Scientist: The target is a stress responsive protein from Bradyrhizobium. The site combines a helical stretch near its C-terminus with neighbouring loop and strand residues.

The target sequence is: MFLHVVMMQFNRDADAQFHQRVQHYCARIKSECDGVAGYDFQPNLASRSDGLDHAVIGAFADSAAHDRYQVSSAHQEMKAYMASFIERLVVCDSEIQTFS

The starting minibinder, 94 residues long, is: MSKEVKEYLKEFFKKNSYYFKLWEKFKKKYGEEDEKVILLLVLLVALDKLMDEYLIKNHKAKSKEEKEKVFDEFVEESKEIYKAYEEVAEELEK

Co-folded model of the target and the binder:
């Protein structure tokens, strides 16, 4: 399984409508992309977040499924929408065994 | 984010969307395992990663001059990937 985590800090323009729009893109990604075991956008609940207050968390069957997601229309449209709101991001991509 | 950067990113994502649709057309016609179809996907993945690298480098840049250099490098690198994409796509069209 390929795990894709993107932790982000947003500027002040990111409001409730922004969060709702991103959730709609997450639903599109799960619907339109093959090999997506899960894909979500949630607050970072950790106090040790270094100001990275939200994360995209995606789980893919393999790296090939992640590659197709990256270039998909749904992901690129989400990225185009989010780009002007993002102050910084950190990415963790890793191959993991499924949690049994 | 400056107006110049916003305008470039708008065109960057529009062009990426066009190239993604073109790649889907080639995938349907030649199959997902075709050597050139795979190479086009690698180039599209590279464009997507370049965007993330730009945001990371721009955040770390400490001066206006460094931010301008980071943006100029992003623009130059994106153009190089677009050129490579067009060359491979042209070979597929024969």

How do they meet?

Colleague: Mainly through two binder helices. The first lays phenylalanines against the target, while the second runs past target Val71, Lys79 and Leu89. Every structure and outcome here reflects a computational prediction, not an experimental measurement.

Scientist: Round one changes binder Leu44 to Phe and Lys49 to His, both in helix 2. Leu44 rests on target Val71, and Lys49 grazes Gln70. What happens?

Colleague: Predicted affinity falls, so the start remains the parent sequence, the design we build on. Phe44 reaches target Val71 and Gln76, and His49 hydrogen-bonds to Gln70. Packing grows elsewhere too, although binder Val45 leaves target Asp67. Added contacts evidently need not improve a design.

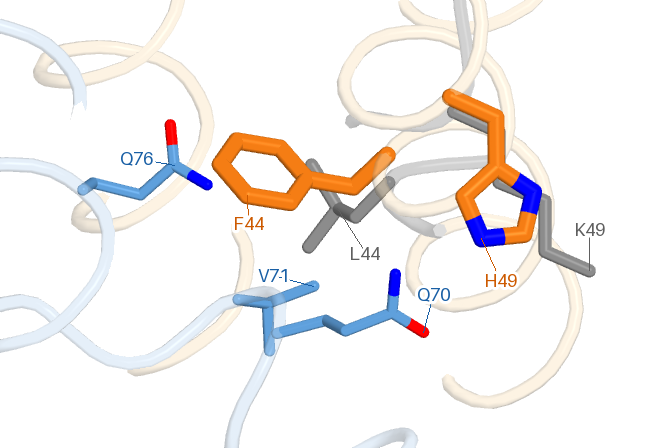
Binder Leu44 to Phe and Lys49 to His, with old side chains gray, new ones orange, and target Gln70, Val71 and Gln76 blue. In every panel, a dashed line is a polar contact in that particular model; a bond that most other predictions lack is treated as absent in the text.

Scientist: In binder helix 1, Phe13 lies against target Lys79 and Ala80, and Phe20 against Val71, Ser72 and Ser73. What about Phe13 to Leu with Phe20 to Tyr?

Colleague: The pair is predicted to bind far worse, and the binder cannot be placed reliably. Shrinking Phe13 may remove important packing, but this round cannot separate the edits.

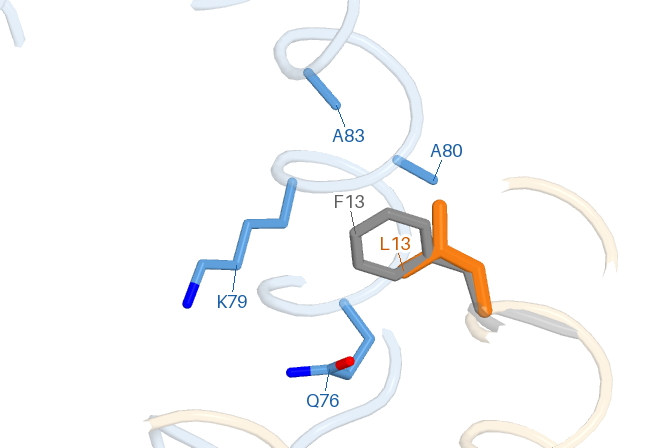
Binder Phe13 to Leu, overlaid on the earlier pose, near target Gln76, Lys79, Ala80 and Ala83.

Scientist: Binder Val45, in helix 2, touches target Asp67. How does Val45 to Ile fare?

Colleague: It outperforms the parent sequence in silico and is carried forward. Ile45 touches the same residue, so I can only infer that its extra carbon fills the space more snugly.

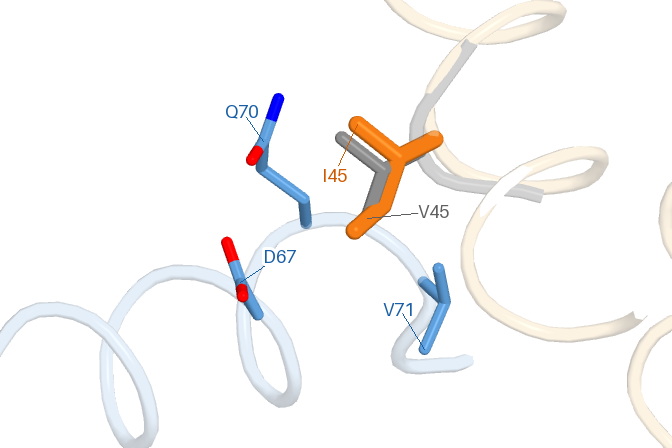
Binder Val45 to Ile beside target Asp67, Gln70 and Val71.

Scientist: Next come Leu41 to Ile and Asp48 to Lys, in helix 2. Binder Leu41 covers target Val71. Binder Asp48 hydrogen-bonds to target Gln70, Gln76 and Lys79, and forms a salt bridge with that lysine.

Colleague: Predicted affinity falls sharply. The binder shifts, with Ile41 only brushing target Val71 and Lys48 leaning on Gln70. Helix 1 gains contacts, but binder Leu55 and Ile56 leave target Ile86 and Leu89. A positive charge facing target Lys79 probably replaces attraction with repulsion.

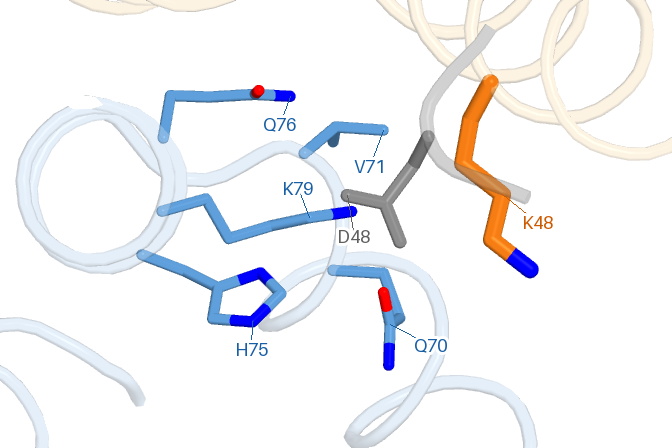
Binder Asp48 to Lys among target Gln70, Gln76 and Lys79.

Scientist: Suppose that same bridging residue changes, Asp48 to Ser, together with Leu44 to Ile over target Val71?

Colleague: That is predicted to weaken binding greatly, and no dependable arrangement emerges. Serine cannot form the salt bridge, and isoleucine branches close to the backbone, which may spoil the fit.

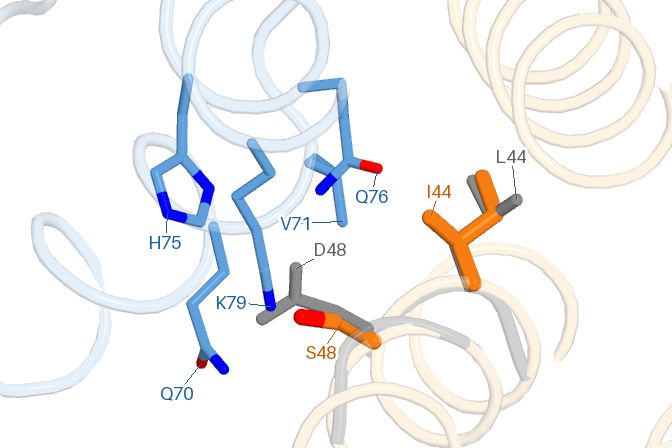
Binder Asp48 to Ser and Leu44 to Ile, overlaid on the earlier pose, near target Gln70, Val71, Gln76 and Lys79.

Scientist: And Leu44 to Met with Asp48 to Trp, starting from those same contacts?

Colleague: This variant underperforms badly in silico, again with its placement uncertain. Tryptophan may be too bulky for the space by target Gln70 and Lys79, though the methionine could contribute.

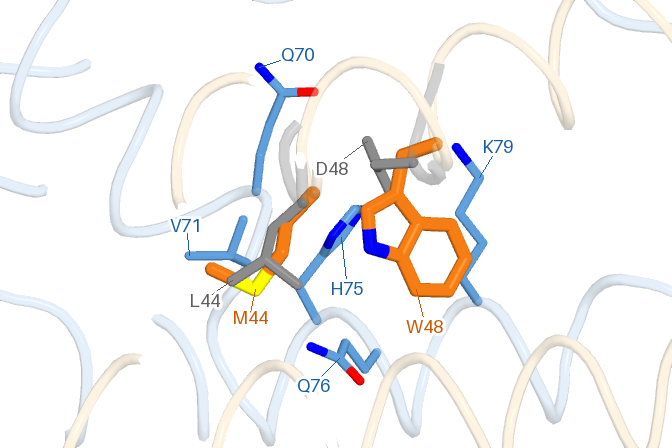
Binder Asp48 to Trp and Leu44 to Met near target Gln70, Val71, Gln76 and Lys79.

Scientist: Binder Asn16, in helix 1, skims target Gln76. Binder Asp52, in helix 2, pairs with the charge of target Lys79 and touches Leu89. What of Asn16 to Leu with Asp52 to Ile?

Colleague: They are predicted to destabilize the complex severely, leaving no trustworthy contacts to read. Removing an acid beside target Lys79 is a plausible cause.

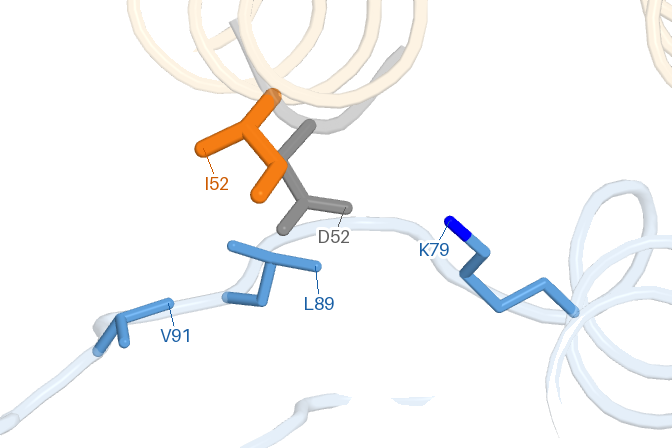
Binder Asp52 to Ile beside target Lys79, Leu89 and Val91.

Scientist: Binder Trp23, in helix 1, and Leu41 both press on target Val71. This round makes Trp23 to Tyr and Leu41 to Gln.

Colleague: Predicted affinity rises, and both edits join the parent sequence. Each new residue still meets Val71, while binder Ile45 gains target Gln70 and binder Met51 gains target Lys79. A smaller ring and a more polar neighbour may let the helices settle closer, but neither earns the credit alone.

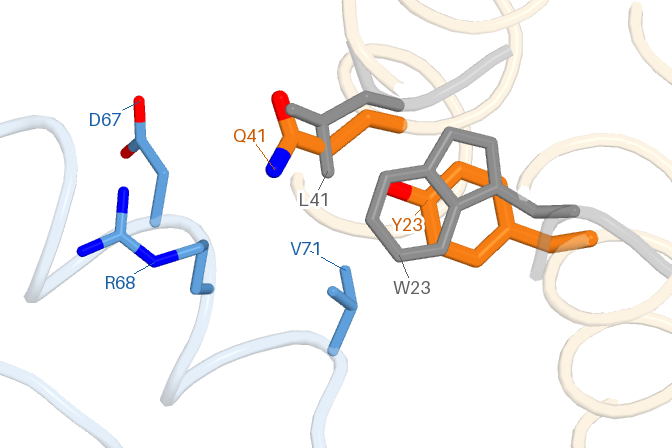
Binder Leu41 to Gln and Trp23 to Tyr near target Asp67, Arg68 and Val71.

Scientist: What about Asp52 to Glu with Leu55 to Glu? Binder Asp52 holds target Lys79 and Leu89, and Leu55, a turn along, sits on target Ile86.

Colleague: The design is predicted to bind much worse. It moves, leaving Glu52 just within reach of target Gln70 and Glu55 without a lasting partner. Binder Phe13 and Asn16 take over target Gln76 from Phe20, and Tyr23 and Gln41 lose target Val71. Glutamate may be too long at 52, and a charge probably suits hydrophobic Ile86 poorly.

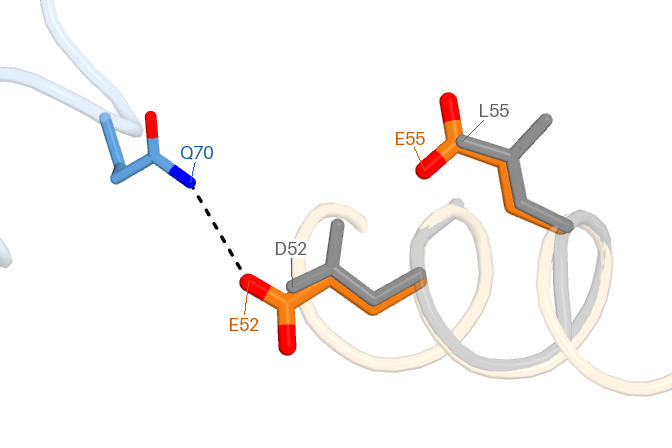
Binder Asp52 to Glu and Leu55 to Glu with target Gln70, the old binder overlaid on the new pose.

Scientist: Binder Leu9, in helix 1, has no consistent contact with the target. What does Leu9 to Phe do?

Colleague: Predicted affinity is essentially unchanged, so leucine stays. The ring reaches target Ala83, but that contact may be too peripheral to matter.

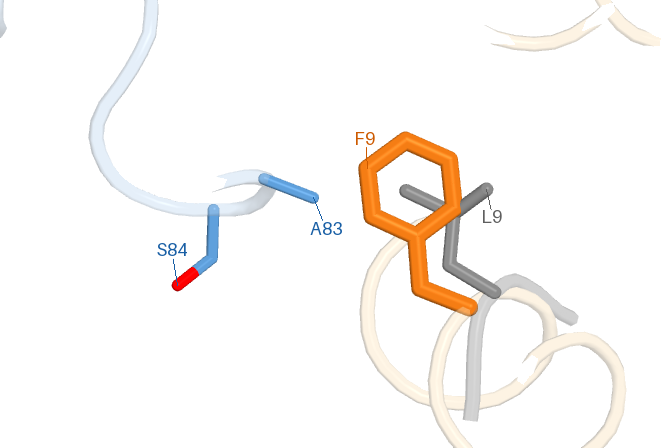
Binder Leu9 to Phe near target Ala83 and Ser84.

Scientist: Binder Phe20 now lies against target Val71 and Gln76. How about Phe20 to Tyr alone?

Colleague: It is predicted to bind about as well and is not kept. Tyr20 retains Gln76 but loses Val71. This tolerance points toward Phe13 to Leu as the trouble in round two, although the parent sequence differs between those rounds.

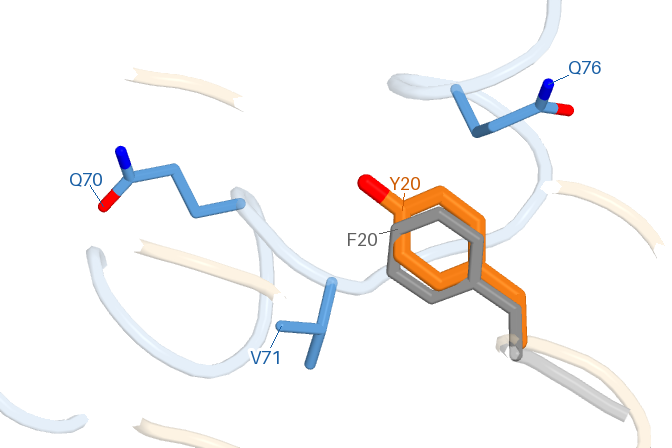
Binder Phe20 to Tyr beside target Gln70, Val71 and Gln76.

Scientist: Then take Phe20 to Met with Ile45 to His. Binder Ile45 currently contacts target Asp67 and Gln70.

Colleague: Together they are predicted to weaken binding. Met20 spreads across target Val71, Ser72, Ser73 and Gln76, while His45 keeps both partners and hydrogen-bonds to the Asp67 backbone. These contacts do not explain the decline.

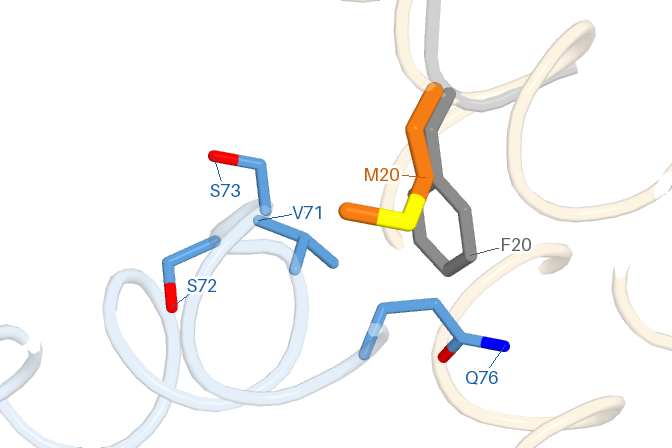
Binder Phe20 to Met near target Val71, Ser72, Ser73 and Gln76.

Scientist: What if Ile45 to Met, at that same spot, accompanies Asp52 to Thr, at the salt bridge to target Lys79?

Colleague: That underperforms in silico. Met45 keeps its packing and adds a backbone hydrogen bond with target Gln70, and binder His59 bonds to the backbone of target Glu87. Thr52 still touches target Leu89 but offers Lys79 only a hydrogen bond. The lost charge pairing may outweigh the gains.

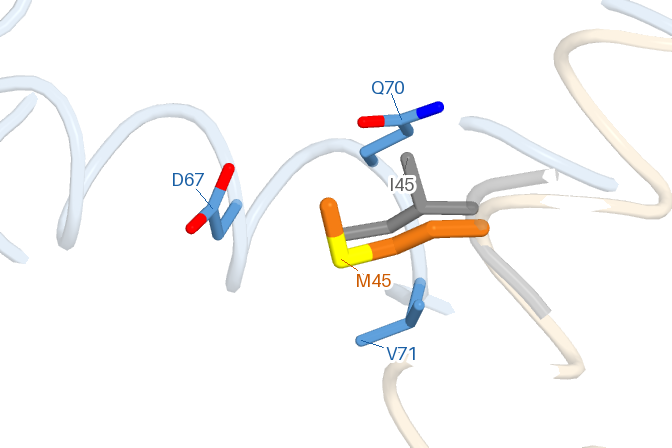
Binder Ile45 to Met beside target Asp67, Gln70 and Val71.

Scientist: Now Asp48 to Leu and His59 to Phe. Binder Asp48 links target Gln70, Gln76 and Lys79, and His59, further along helix 2, leans on target Arg88.

Colleague: Predicted affinity holds about level, and the parent sequence stands. Leu48 nestles against target Gln76 and Lys79, Phe59 stays on Arg88, and packing rearranges elsewhere. So an acid at 48 is not indispensable. Nonpolar contact with the lysine's carbon chain may substitute, or Phe59 may offset a loss.

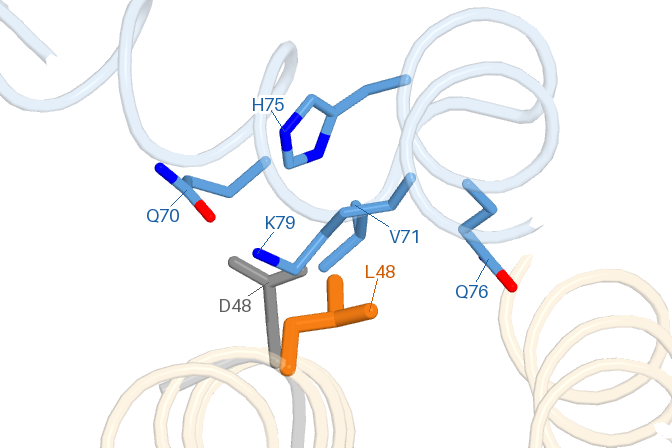
Binder Asp48 to Leu among target Gln70, Gln76 and Lys79.

Scientist: Binder Glu11, in helix 1, lacks a regular partner on the target. What follows from Glu11 to Ile?

Colleague: It performs much the same in silico and is left behind. Isoleucine finds no partner either, presumably because the position lies outside the interface.

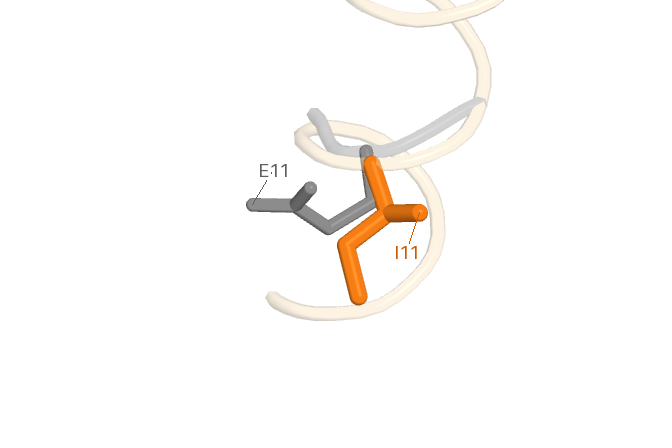
Binder Glu11 to Ile, with no target residue close enough to draw.

Scientist: Consider Phe20 to Leu with His59 to Tyr. Binder Phe20 meets target Val71 and Gln76, and His59 meets Arg88.

Colleague: These are predicted to strengthen binding, and both enter the parent sequence. Leu20 keeps its partners and adds target Ser73. Tyr59 lies against target Arg88 and hydrogen-bonds to it, while binder Asp48 loses its backbone hydrogen bond with target Lys79. Leucine's fit, tyrosine's polar tip, or both could be responsible.

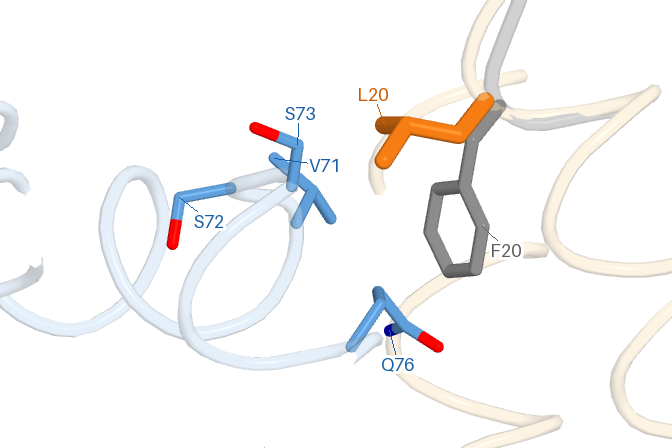
Binder Phe20 to Leu near target Val71, Ser72, Ser73 and Gln76.

Scientist: From there, what about Asp52 to Ala and Tyr59 to Thr, at the binder's contacts with target Lys79, Leu89 and Arg88?

Colleague: Predicted affinity falls steeply, with no convincing placement of the binder. Alanine cannot make the salt bridge, and threonine is probably too short to cover Arg88, so both anchors may go together.

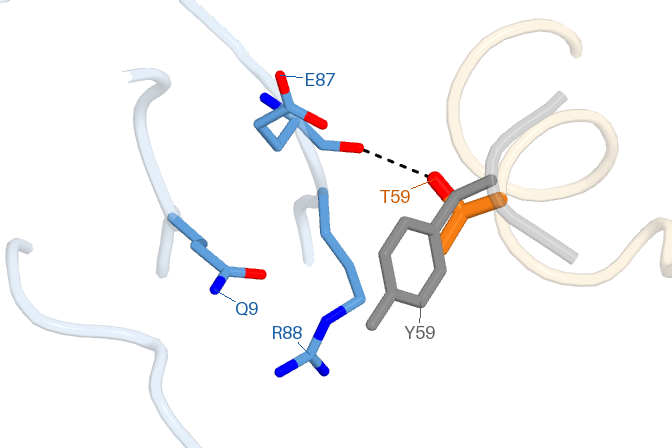
Binder Tyr59 to Thr near target Gln9, Glu87 and Arg88.

Scientist: And Leu20 to Phe with Asp48 to Ser? Binder Leu20 touches target Val71, Ser73 and Gln76, while Asp48 bonds to Gln70 and bridges to Lys79.

Colleague: The pair is predicted to bind worse and is dropped. Phe20 gives up target Ser73. Ser48 hydrogen-bonds to target Gln70 and Lys79 but lacks the charge. Either loss could matter.

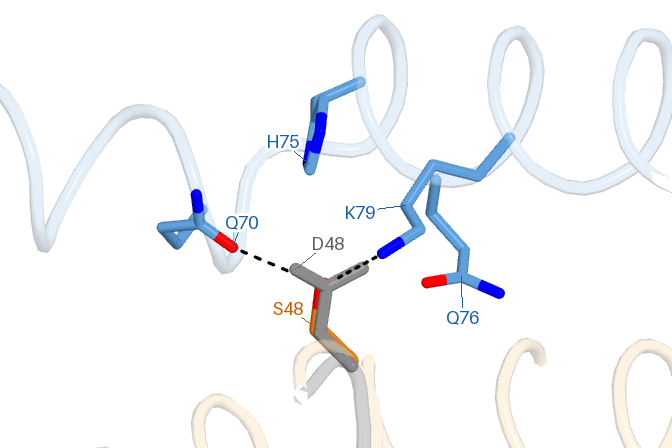
Binder Asp48 to Ser among target Gln70, His75, Gln76 and Lys79.

Scientist: Which design comes out best overall?

Colleague: The one carrying Phe20 to Leu, Trp23 to Tyr, Leu41 to Gln, Val45 to Ile and His59 to Tyr. It is predicted to bind far better than the start, with a confidently modelled interface.

Its sequence is: MSKEVKEYLKEFFKKNSYYLKLYEKFKKKYGEEDEKVILLQVLLIALDKLMDEYLIKNYKAKSKEEKEKVFDEFVEESKEIYKAYEEVAEELEK

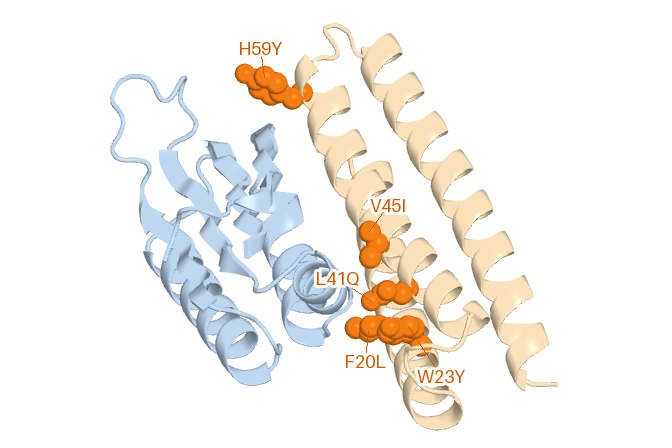
The whole final complex, with the target pale blue, the binder pale orange, and side chains that differ from the start as orange spheres.

Scientist: So what does this target want from a binder?

Colleague: The predictions favor surrounding target Lys79 with short acids, binder Asp48 and Asp52, and with packing from Phe13 and Met51. Every replacement of Asp52 fares worse, though always alongside another edit. At 48, only leucine, paired with Phe59, matches aspartate.

Around target Val71, they favor binder Leu20, Gln41 and Leu44, with Tyr23 nearby. Binder Ile45, against target Asp67 and Gln70, is the only gain traced to a single edit. Toward the strand, they favor hydrophobic binder Leu55 and Ile56 on target Ile86 and Leu89, and Tyr59 both packing and hydrogen-bonding with target Arg88.

Judging from paired edits, they disfavor lysine, tryptophan or serine at binder position 48, an acid at 55, and smaller side chains at 13 or 59. Extra contacts alone are no assurance of better predicted binding.